Side-chain swaps in a minibinder against thioredoxin

The target is a thioredoxin from Flavobacteriales: MIIDRIKENKPILINFYTSTCNICAVLNISLDKVKEEFNNQLDIEKINVDDDKVNTIHFDATFQIMGVPTLMLFQNNQLTWKYSGVLFPEDLIKQLKKYIK

The starting design is a helical minibinder of 78 residues: SHLNAMREAAKGFAGMPPEEAARIIISNPEKFGLSDEDAEALAVYLITAEIVAERKQAGKPLDISEIEKEYLRRLNNQ

The two are predicted to dock like this:
């Protein structure tokens, strides 16, 4: 599933969210702009922490999800960046450009 | 949140080897007031926390795919 996709070389950004999280919707706007900016250089995935409990716990027990929303960037099967909260599009793109060339 | 509930539930098994606790929980979810999914999630938490602690102590990177495979191996006790 998503853990198997992390083993691939292509960078993957995972958004951990809930349906009842109002600020998670704001982050989706930023992620839409990230998708436009990085196109095929980055996969963007979403995990609803209430619906996909087992996968969520694998990530939480390993890397600690300190709340929602939380973003985790994986590159070459390693967590290279983690952020809990909302970043507006300009700031999120700026952060990701440090890791994705 | 579900994540906080899982952390609190895990404290109840701190005195037991995590693989043993995980197998008891998965085999008897109703005994602990858990759905099958919640029992599996708790088992993941218990065993994975031990794997992570061991890897950190050994100075090893946290490779989530390898950790997931090791979780399955320990759960099945091969």
């Amino acid at each position: 599933m998503i853990i198997d996709r992390i083993k691939e070389n292509k960078p993957i950004l995972i958004n951990f969210y809930t349906s009842t999280c109002n600020i998670c919707a704001v982050l989706n706007i930023s992620l839409d702009k990230v998708k436009e900016e990085f196109n095929n250089q980055l996969d963007i995935e979403k995990i609803n922490v209430d619906d996909d409990k087992v996968n969520t716990i694998h990530f939480d027990a390993t890397f600690q999800i300190m709340g929602v929303p939380t973003l985790m960037l994986f590159q070459n099967n390693q967590l290279t960046w983690k952020y809990s909260g909302v970043l507006f599009p300009e700031d999120l793109i700026k952060q990701l450009k440090k890791y994705i060339k | 949140s579900h994540l906080n509930a899982m952390r609190e539930a895990a404290k109840g098994f701190a005195g037991m080897p995590p693989e043993e606790a995980a197998r008891i929980i998965i085999s008897n979810p109703e005994k602990f007031g858990l759905s099958d999914e919640d029992a599996e999630a708790l088992a993941v938490y218990l065993i994975t926390a031990e794997i992570v602690a061991e890897r950190k102590q050994a100075g090893k990177p946290l490779d989530i795919s390898e950790i997931e495979k090791e979780y399955l191996r320990r759960l099945n006790n091969q």

All structures and binding outcomes described here are computed predictions, and none comes from an experiment.

The binder sits mainly against a helical stretch of the target running from K53 to F63. Binder helix 3 lies along it, from a salt bridge between D38 and target K53 to a contact between V52 and target T62. Helix 1 pairs R7 with target D60. A binder loop reaches target N77 and leads into helix 4, where I64 nestles among target I3, I6, H58, F59 and F63.

Each round makes its swaps in the template, the best design so far, and is judged against it. Residues belong to the binder unless labelled as the target's.

1. Together, I24L and D63T are predicted to stabilize the complex. Position 24, in helix 2, makes no lasting target contact with either side chain. In the loop, aspartate hydrogen-bonds to target N77, whereas threonine rests against that residue and bonds to target Q78. This blend of packing and polar contact is the likelier source of the gain, though neither swap is tested alone. Both enter the template.

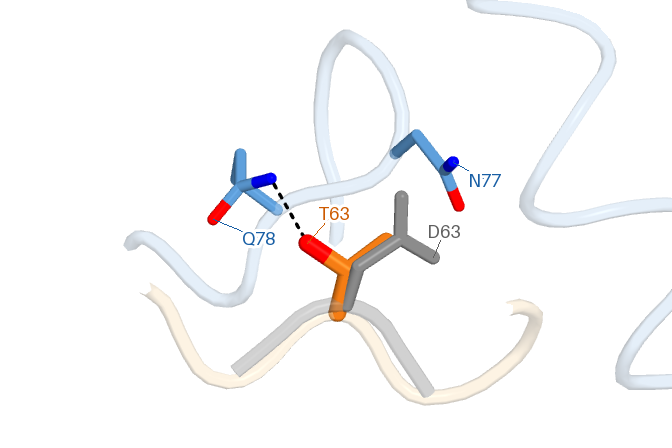
D63T beside target N77 and Q78, with the old side chain gray, the new one orange and target residues blue. Only one of the repeated predictions is pictured each time, with dashes for its possible hydrogen bonds; only those that persist from model to model count as bonds in the text.

2. I64K and K69L, both in helix 4, are predicted to destabilize the complex severely. The variant cannot be placed reliably, so its contacts are unknown. K69L removes a positive charge that lay near target K7, but I64K puts one where isoleucine filled a largely hydrophobic pocket. The cost of burying that charge probably dominates. The template is unchanged.

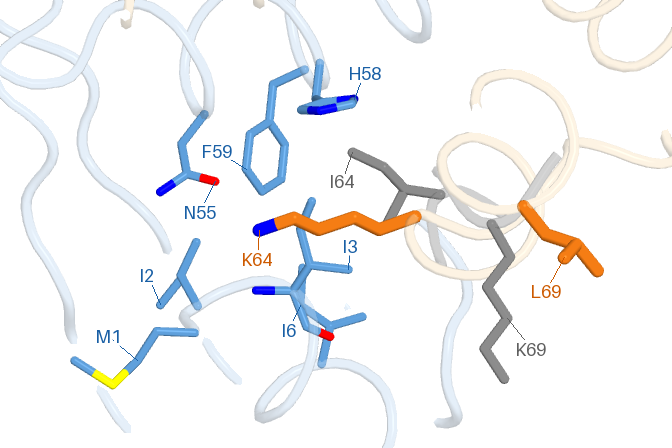
I64K and K69L laid onto the earlier pose, near target I3, I6, H58 and F59.

3. Strong destabilization is predicted for L3N in helix 1 with E37F in helix 3, and the pair is dropped. In the template, L3 touches target D60 and I65, while E37 hydrogen-bonds to the backbone of target K53. Asparagine offers less nonpolar surface and phenylalanine has no polar group, but with no dependable pose for the variant, either explanation is tentative.

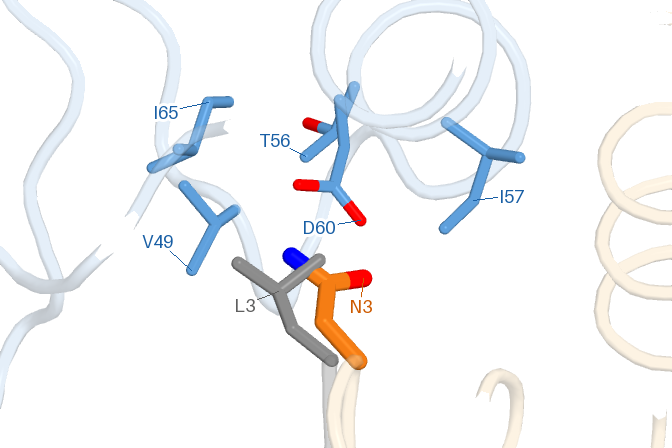
L3N superimposed on the earlier pose, with target T56, D60 and I65.

4. The helix 3 swaps E37W and E40Y are predicted to destabilize the complex greatly. Both rings lean on target V54, and tryptophan still touches target K53 but forfeits the backbone hydrogen bond. Although helix 4 gains contact with target H58, V44 parts from target I57 and H58, suggesting that the bulky rings shift helix 3. Neither is kept.

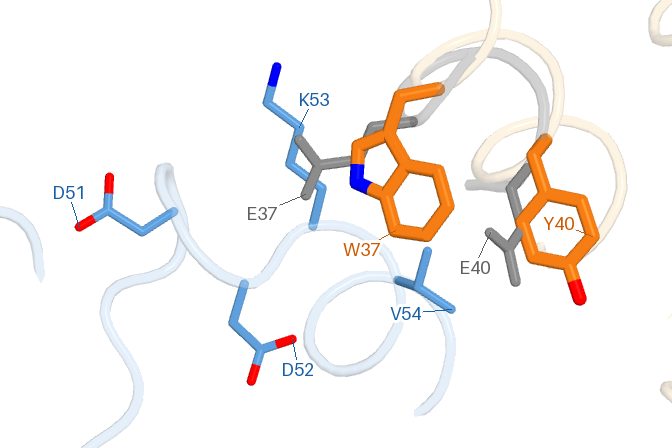
E37W and E40Y with target D51, D52, K53 and V54.

5. Combining L3I with E68A is predicted to stabilize the complex. Isoleucine keeps leucine's contacts with target D60 and I65 and adds target T56. In helix 4, alanine only grazes target I3 and H58, against which glutamate packed. A better fit at position 3 may help, as may removing a charge from beside a nonpolar residue. Both swaps are carried forward.

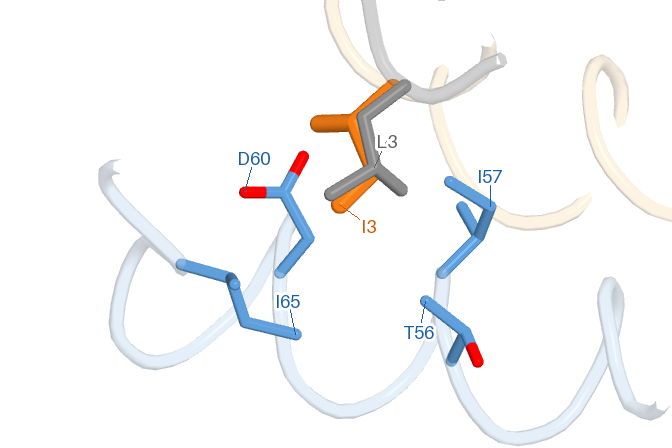
L3I among target T56, I57, D60 and I65.

6. V52A and A68V bring a large predicted destabilization. Valine at 52 packs against target T62, while alanine scarcely reaches it, and the new valine at 68 meets target H58. Along helix 3, T48 gains a hydrogen bond to target H58, but E37 loses its bond to target K53 and A41 leaves target I57. The binder may be tilting into a poorer fit. The template stands.

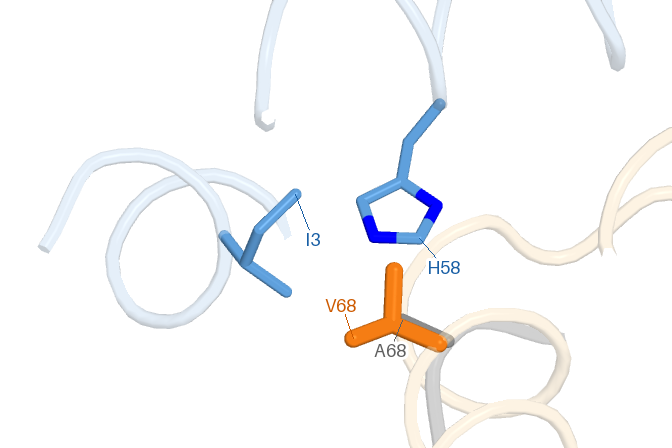
A68V next to target I3 and H58.

7. T48I with S65P is predicted to destabilize the complex sharply. Isoleucine touches target A61, as threonine does. Proline, early in helix 4, adds packing with target I3 and I6 but lacks the hydroxyl with which serine can bond to target N77. A41 also separates from target I57, and Y71 from target H58. The added packing apparently cannot repay these losses, and both swaps are discarded.

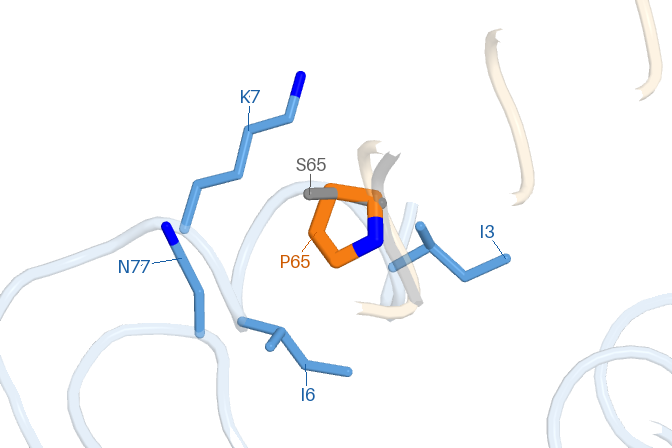
S65P with target I3, I6, K7 and N77.

8. In the loop, L62N and T63L are predicted to destabilize the complex greatly. Asparagine retains contact with target F63 and adds target T62. Leucine at 63 still lies against target N77 but cannot reproduce threonine's hydrogen bond to target Q78. That loss is a plausible cause, though the paired swaps leave it unproven. The template keeps its loop.

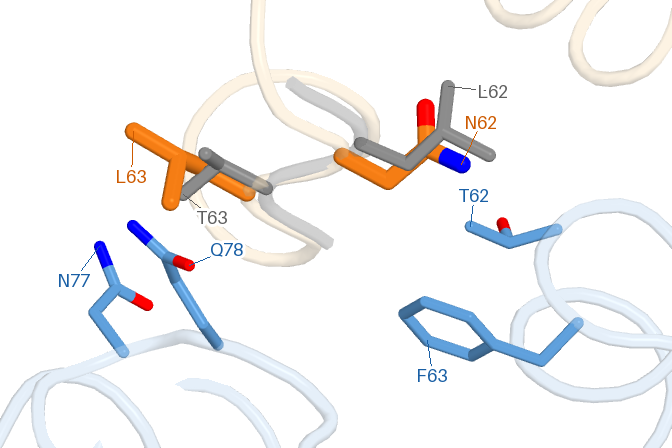
L62N and T63L facing target T62, F63, N77 and Q78.

9. H2I and A49K are predicted to stabilize the complex, and both join the template. Isoleucine takes over histidine's place against target K53. In helix 3, lysine reaches target A61 from a position where alanine made no steady contact, so its length may supply useful packing. R7 loses a hydrogen bond to the backbone of target I65, which therefore seems dispensable.

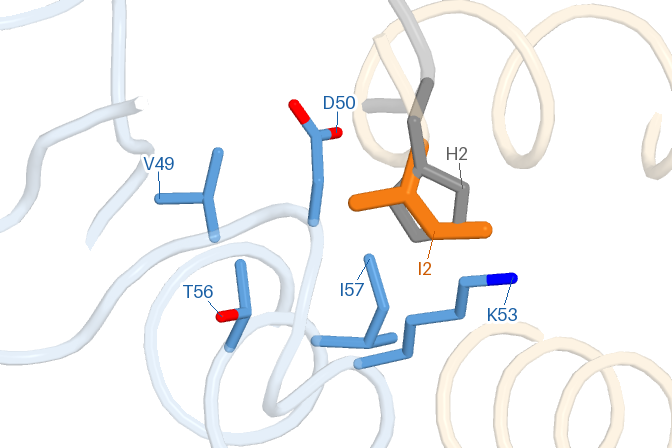
H2I near target V49, K53, T56 and I57.

10. With V52I and I64V, the complex is predicted to be strongly destabilized. Position 52 still meets target T62, but the shorter valine at 64 no longer reaches target I3. The neighbouring loop also loses its packing with target F63 and its hydrogen bond to target Q78. Even conservative changes in size appear to upset this region, and the pair is set aside.

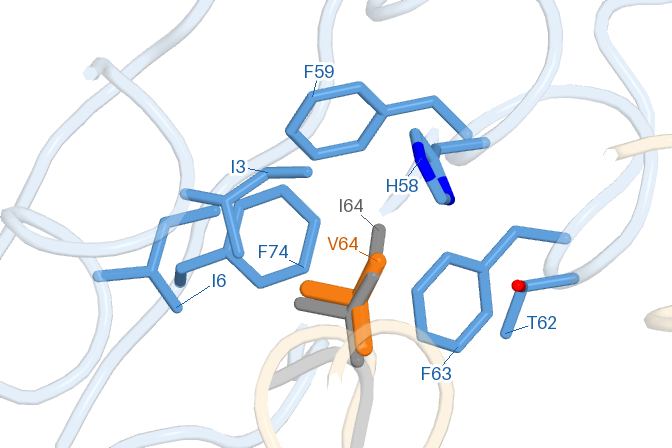
I64V amid target I3, I6, H58, F59 and F63.

11. M6E and K69L leave predicted stability about the same, so the template stays. In helix 1, glutamate lies against target I57 as methionine does, presumably through its methylene groups. Neither residue at 69 holds a target contact. The tolerance of K69L here points to I64K as the main problem in round 2.

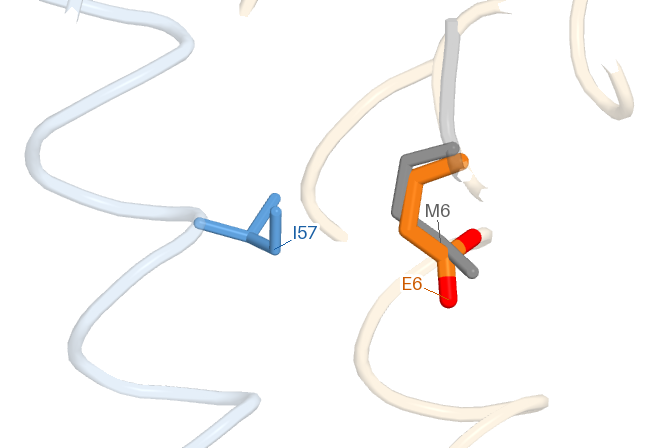
M6E beside target I57.

12. E40A and Y45H are predicted neither to stabilize nor to destabilize the complex appreciably. Both shorten helix 3 side chains: alanine only brushes target V54, and histidine skims target I57 and A61. The fuller packing of E40 on target V54 and Y45 on target I57 thus seems to contribute little. Neither swap is adopted.

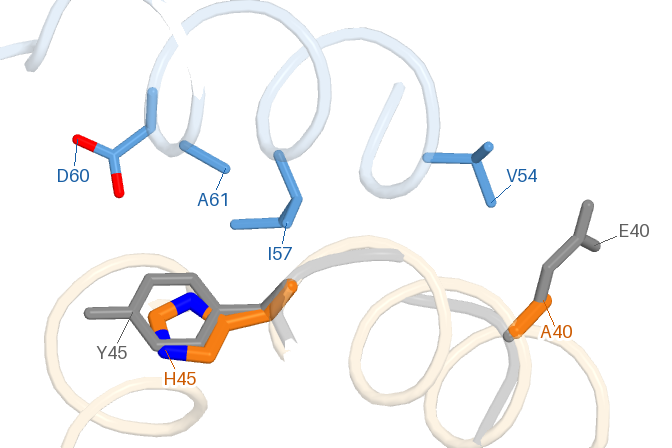
Y45H and E40A with target V54, I57, D60 and A61.

13. Swapping in I2V and Y71F makes little difference to predicted stability. Valine maintains contact with target K53 and adds target V49. In helix 4, phenylalanine rests on target H58 just as tyrosine does, suggesting that the hydroxyl is unnecessary. The template is retained.

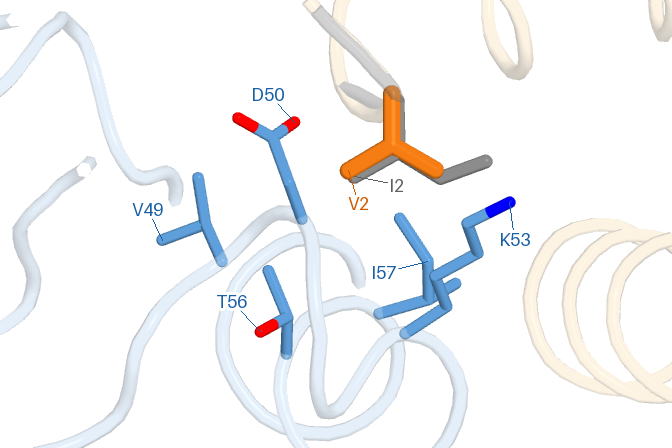
I2V with target V49, D50 and K53.

14. The complex is predicted to be about equally stable with I2L and V44I. Leucine preserves the contact with target K53. In helix 3, isoleucine keeps target I57 and H58 and extends to target V54, while A41 slips away from target K53. These small changes may cancel, and neither swap goes forward.

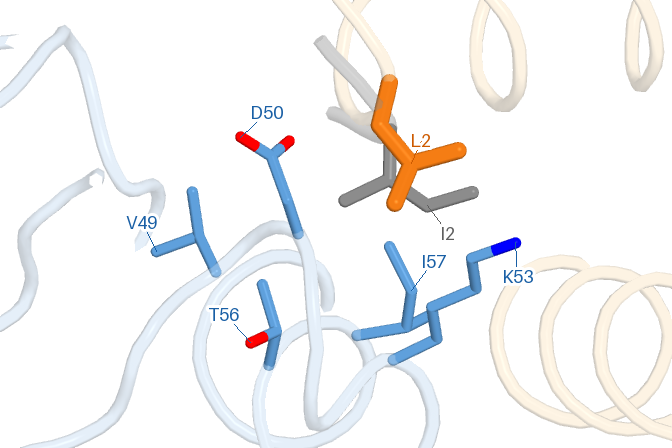
I2L alongside target K53, T56 and I57.

15. Y45R with L62K is predicted to be roughly neutral for stability. Arginine trades packing against target I57 for a salt bridge with target D60. Lysine still touches target F63 and adds packing and a backbone hydrogen bond at target T62. Position 62 can apparently accept a polar tip, which casts more suspicion on T63L in round 8. The template remains as it is.

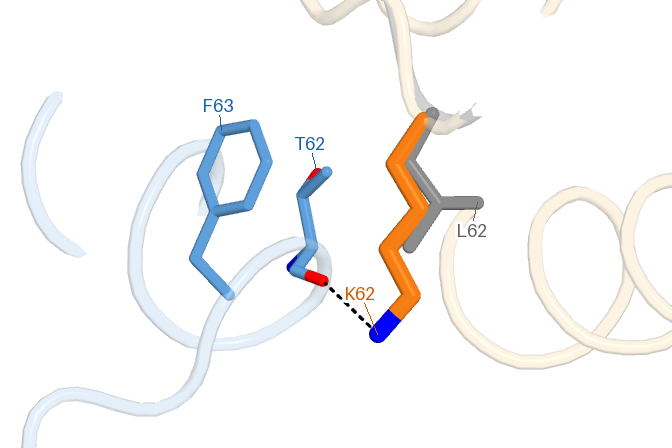
L62K next to target T62 and F63.

16. After I2Y and A68V, predicted stability is essentially unchanged, and the template holds. Tyrosine spans target K53 and I57, and valine spans target I3 and H58. The added packing may offset losses elsewhere, including the hydrogen bond from E37 to target K53. Because A68V is tolerated here, V52A is the likelier culprit in round 6, although the templates differ.

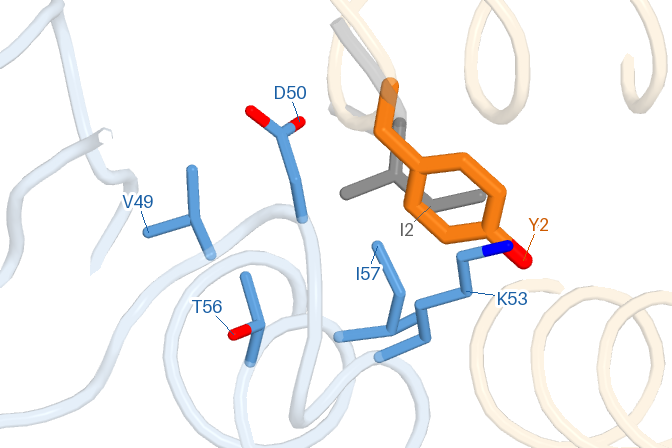
I2Y near target V49, K53 and I57.

17. I3E and K49I are predicted to destabilize the complex. Isoleucine at 3 packs against target T56 and I65, whereas glutamate brings a negative charge close to target D60, and the salt bridge from R7 to that residue disappears. Repulsion is a reasonable explanation, though isoleucine at 49 also makes much less contact with target A61 than lysine does. The swaps are not kept.

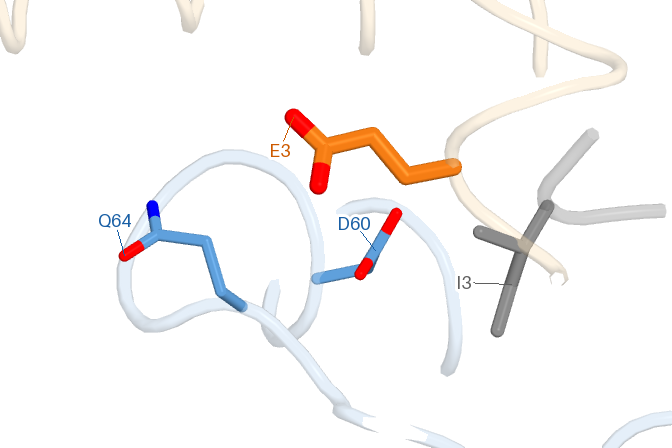
I3E near target D60 and Q64, with the old binder laid onto the new pose.

The best design overall is the template from round 9: SIINAMREAAKGFAGMPPEEAARLIISNPEKFGLSDEDAEALAVYLITKEIVAERKQAGKPLTISEIAKEYLRRLNNQ

It carries H2I, L3I, I24L, A49K, D63T and E68A. Its interface is modelled with confidence, and its complex is predicted to be far more stable than that of the starting design.

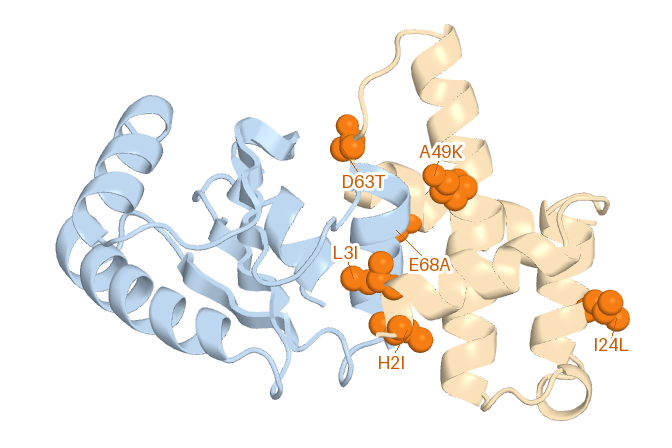
The final complex, with the target pale blue, the binder pale orange and side chains that differ from the start as orange spheres.

Because the swaps come in pairs, lessons about single positions are inferences. The predictions favor isoleucine at 64, filling the pocket of target I3, I6, H58, F59 and F63, flanked by small hydroxyl residues, T63 and S65, that bond to target Q78 and N77 respectively. In helix 1 they favor a branched hydrophobic residue at 3, with R7 paired to target D60. Helix 3 does best lying closely along the target, with D38 at target K53, A41 and V44 on target I57, a long side chain at 49 and valine at 52.

Position 2 accepts varied hydrophobic side chains, and positions 6, 45, 62, 69 and 71 allow some latitude. The predictions argue against charging or shortening residue 64, placing a polar or acidic residue at 3, resizing residue 52, crowding 37 and 40 with aromatic rings, and trading the hydrogen bonds at 63 and 65 for nonpolar contact.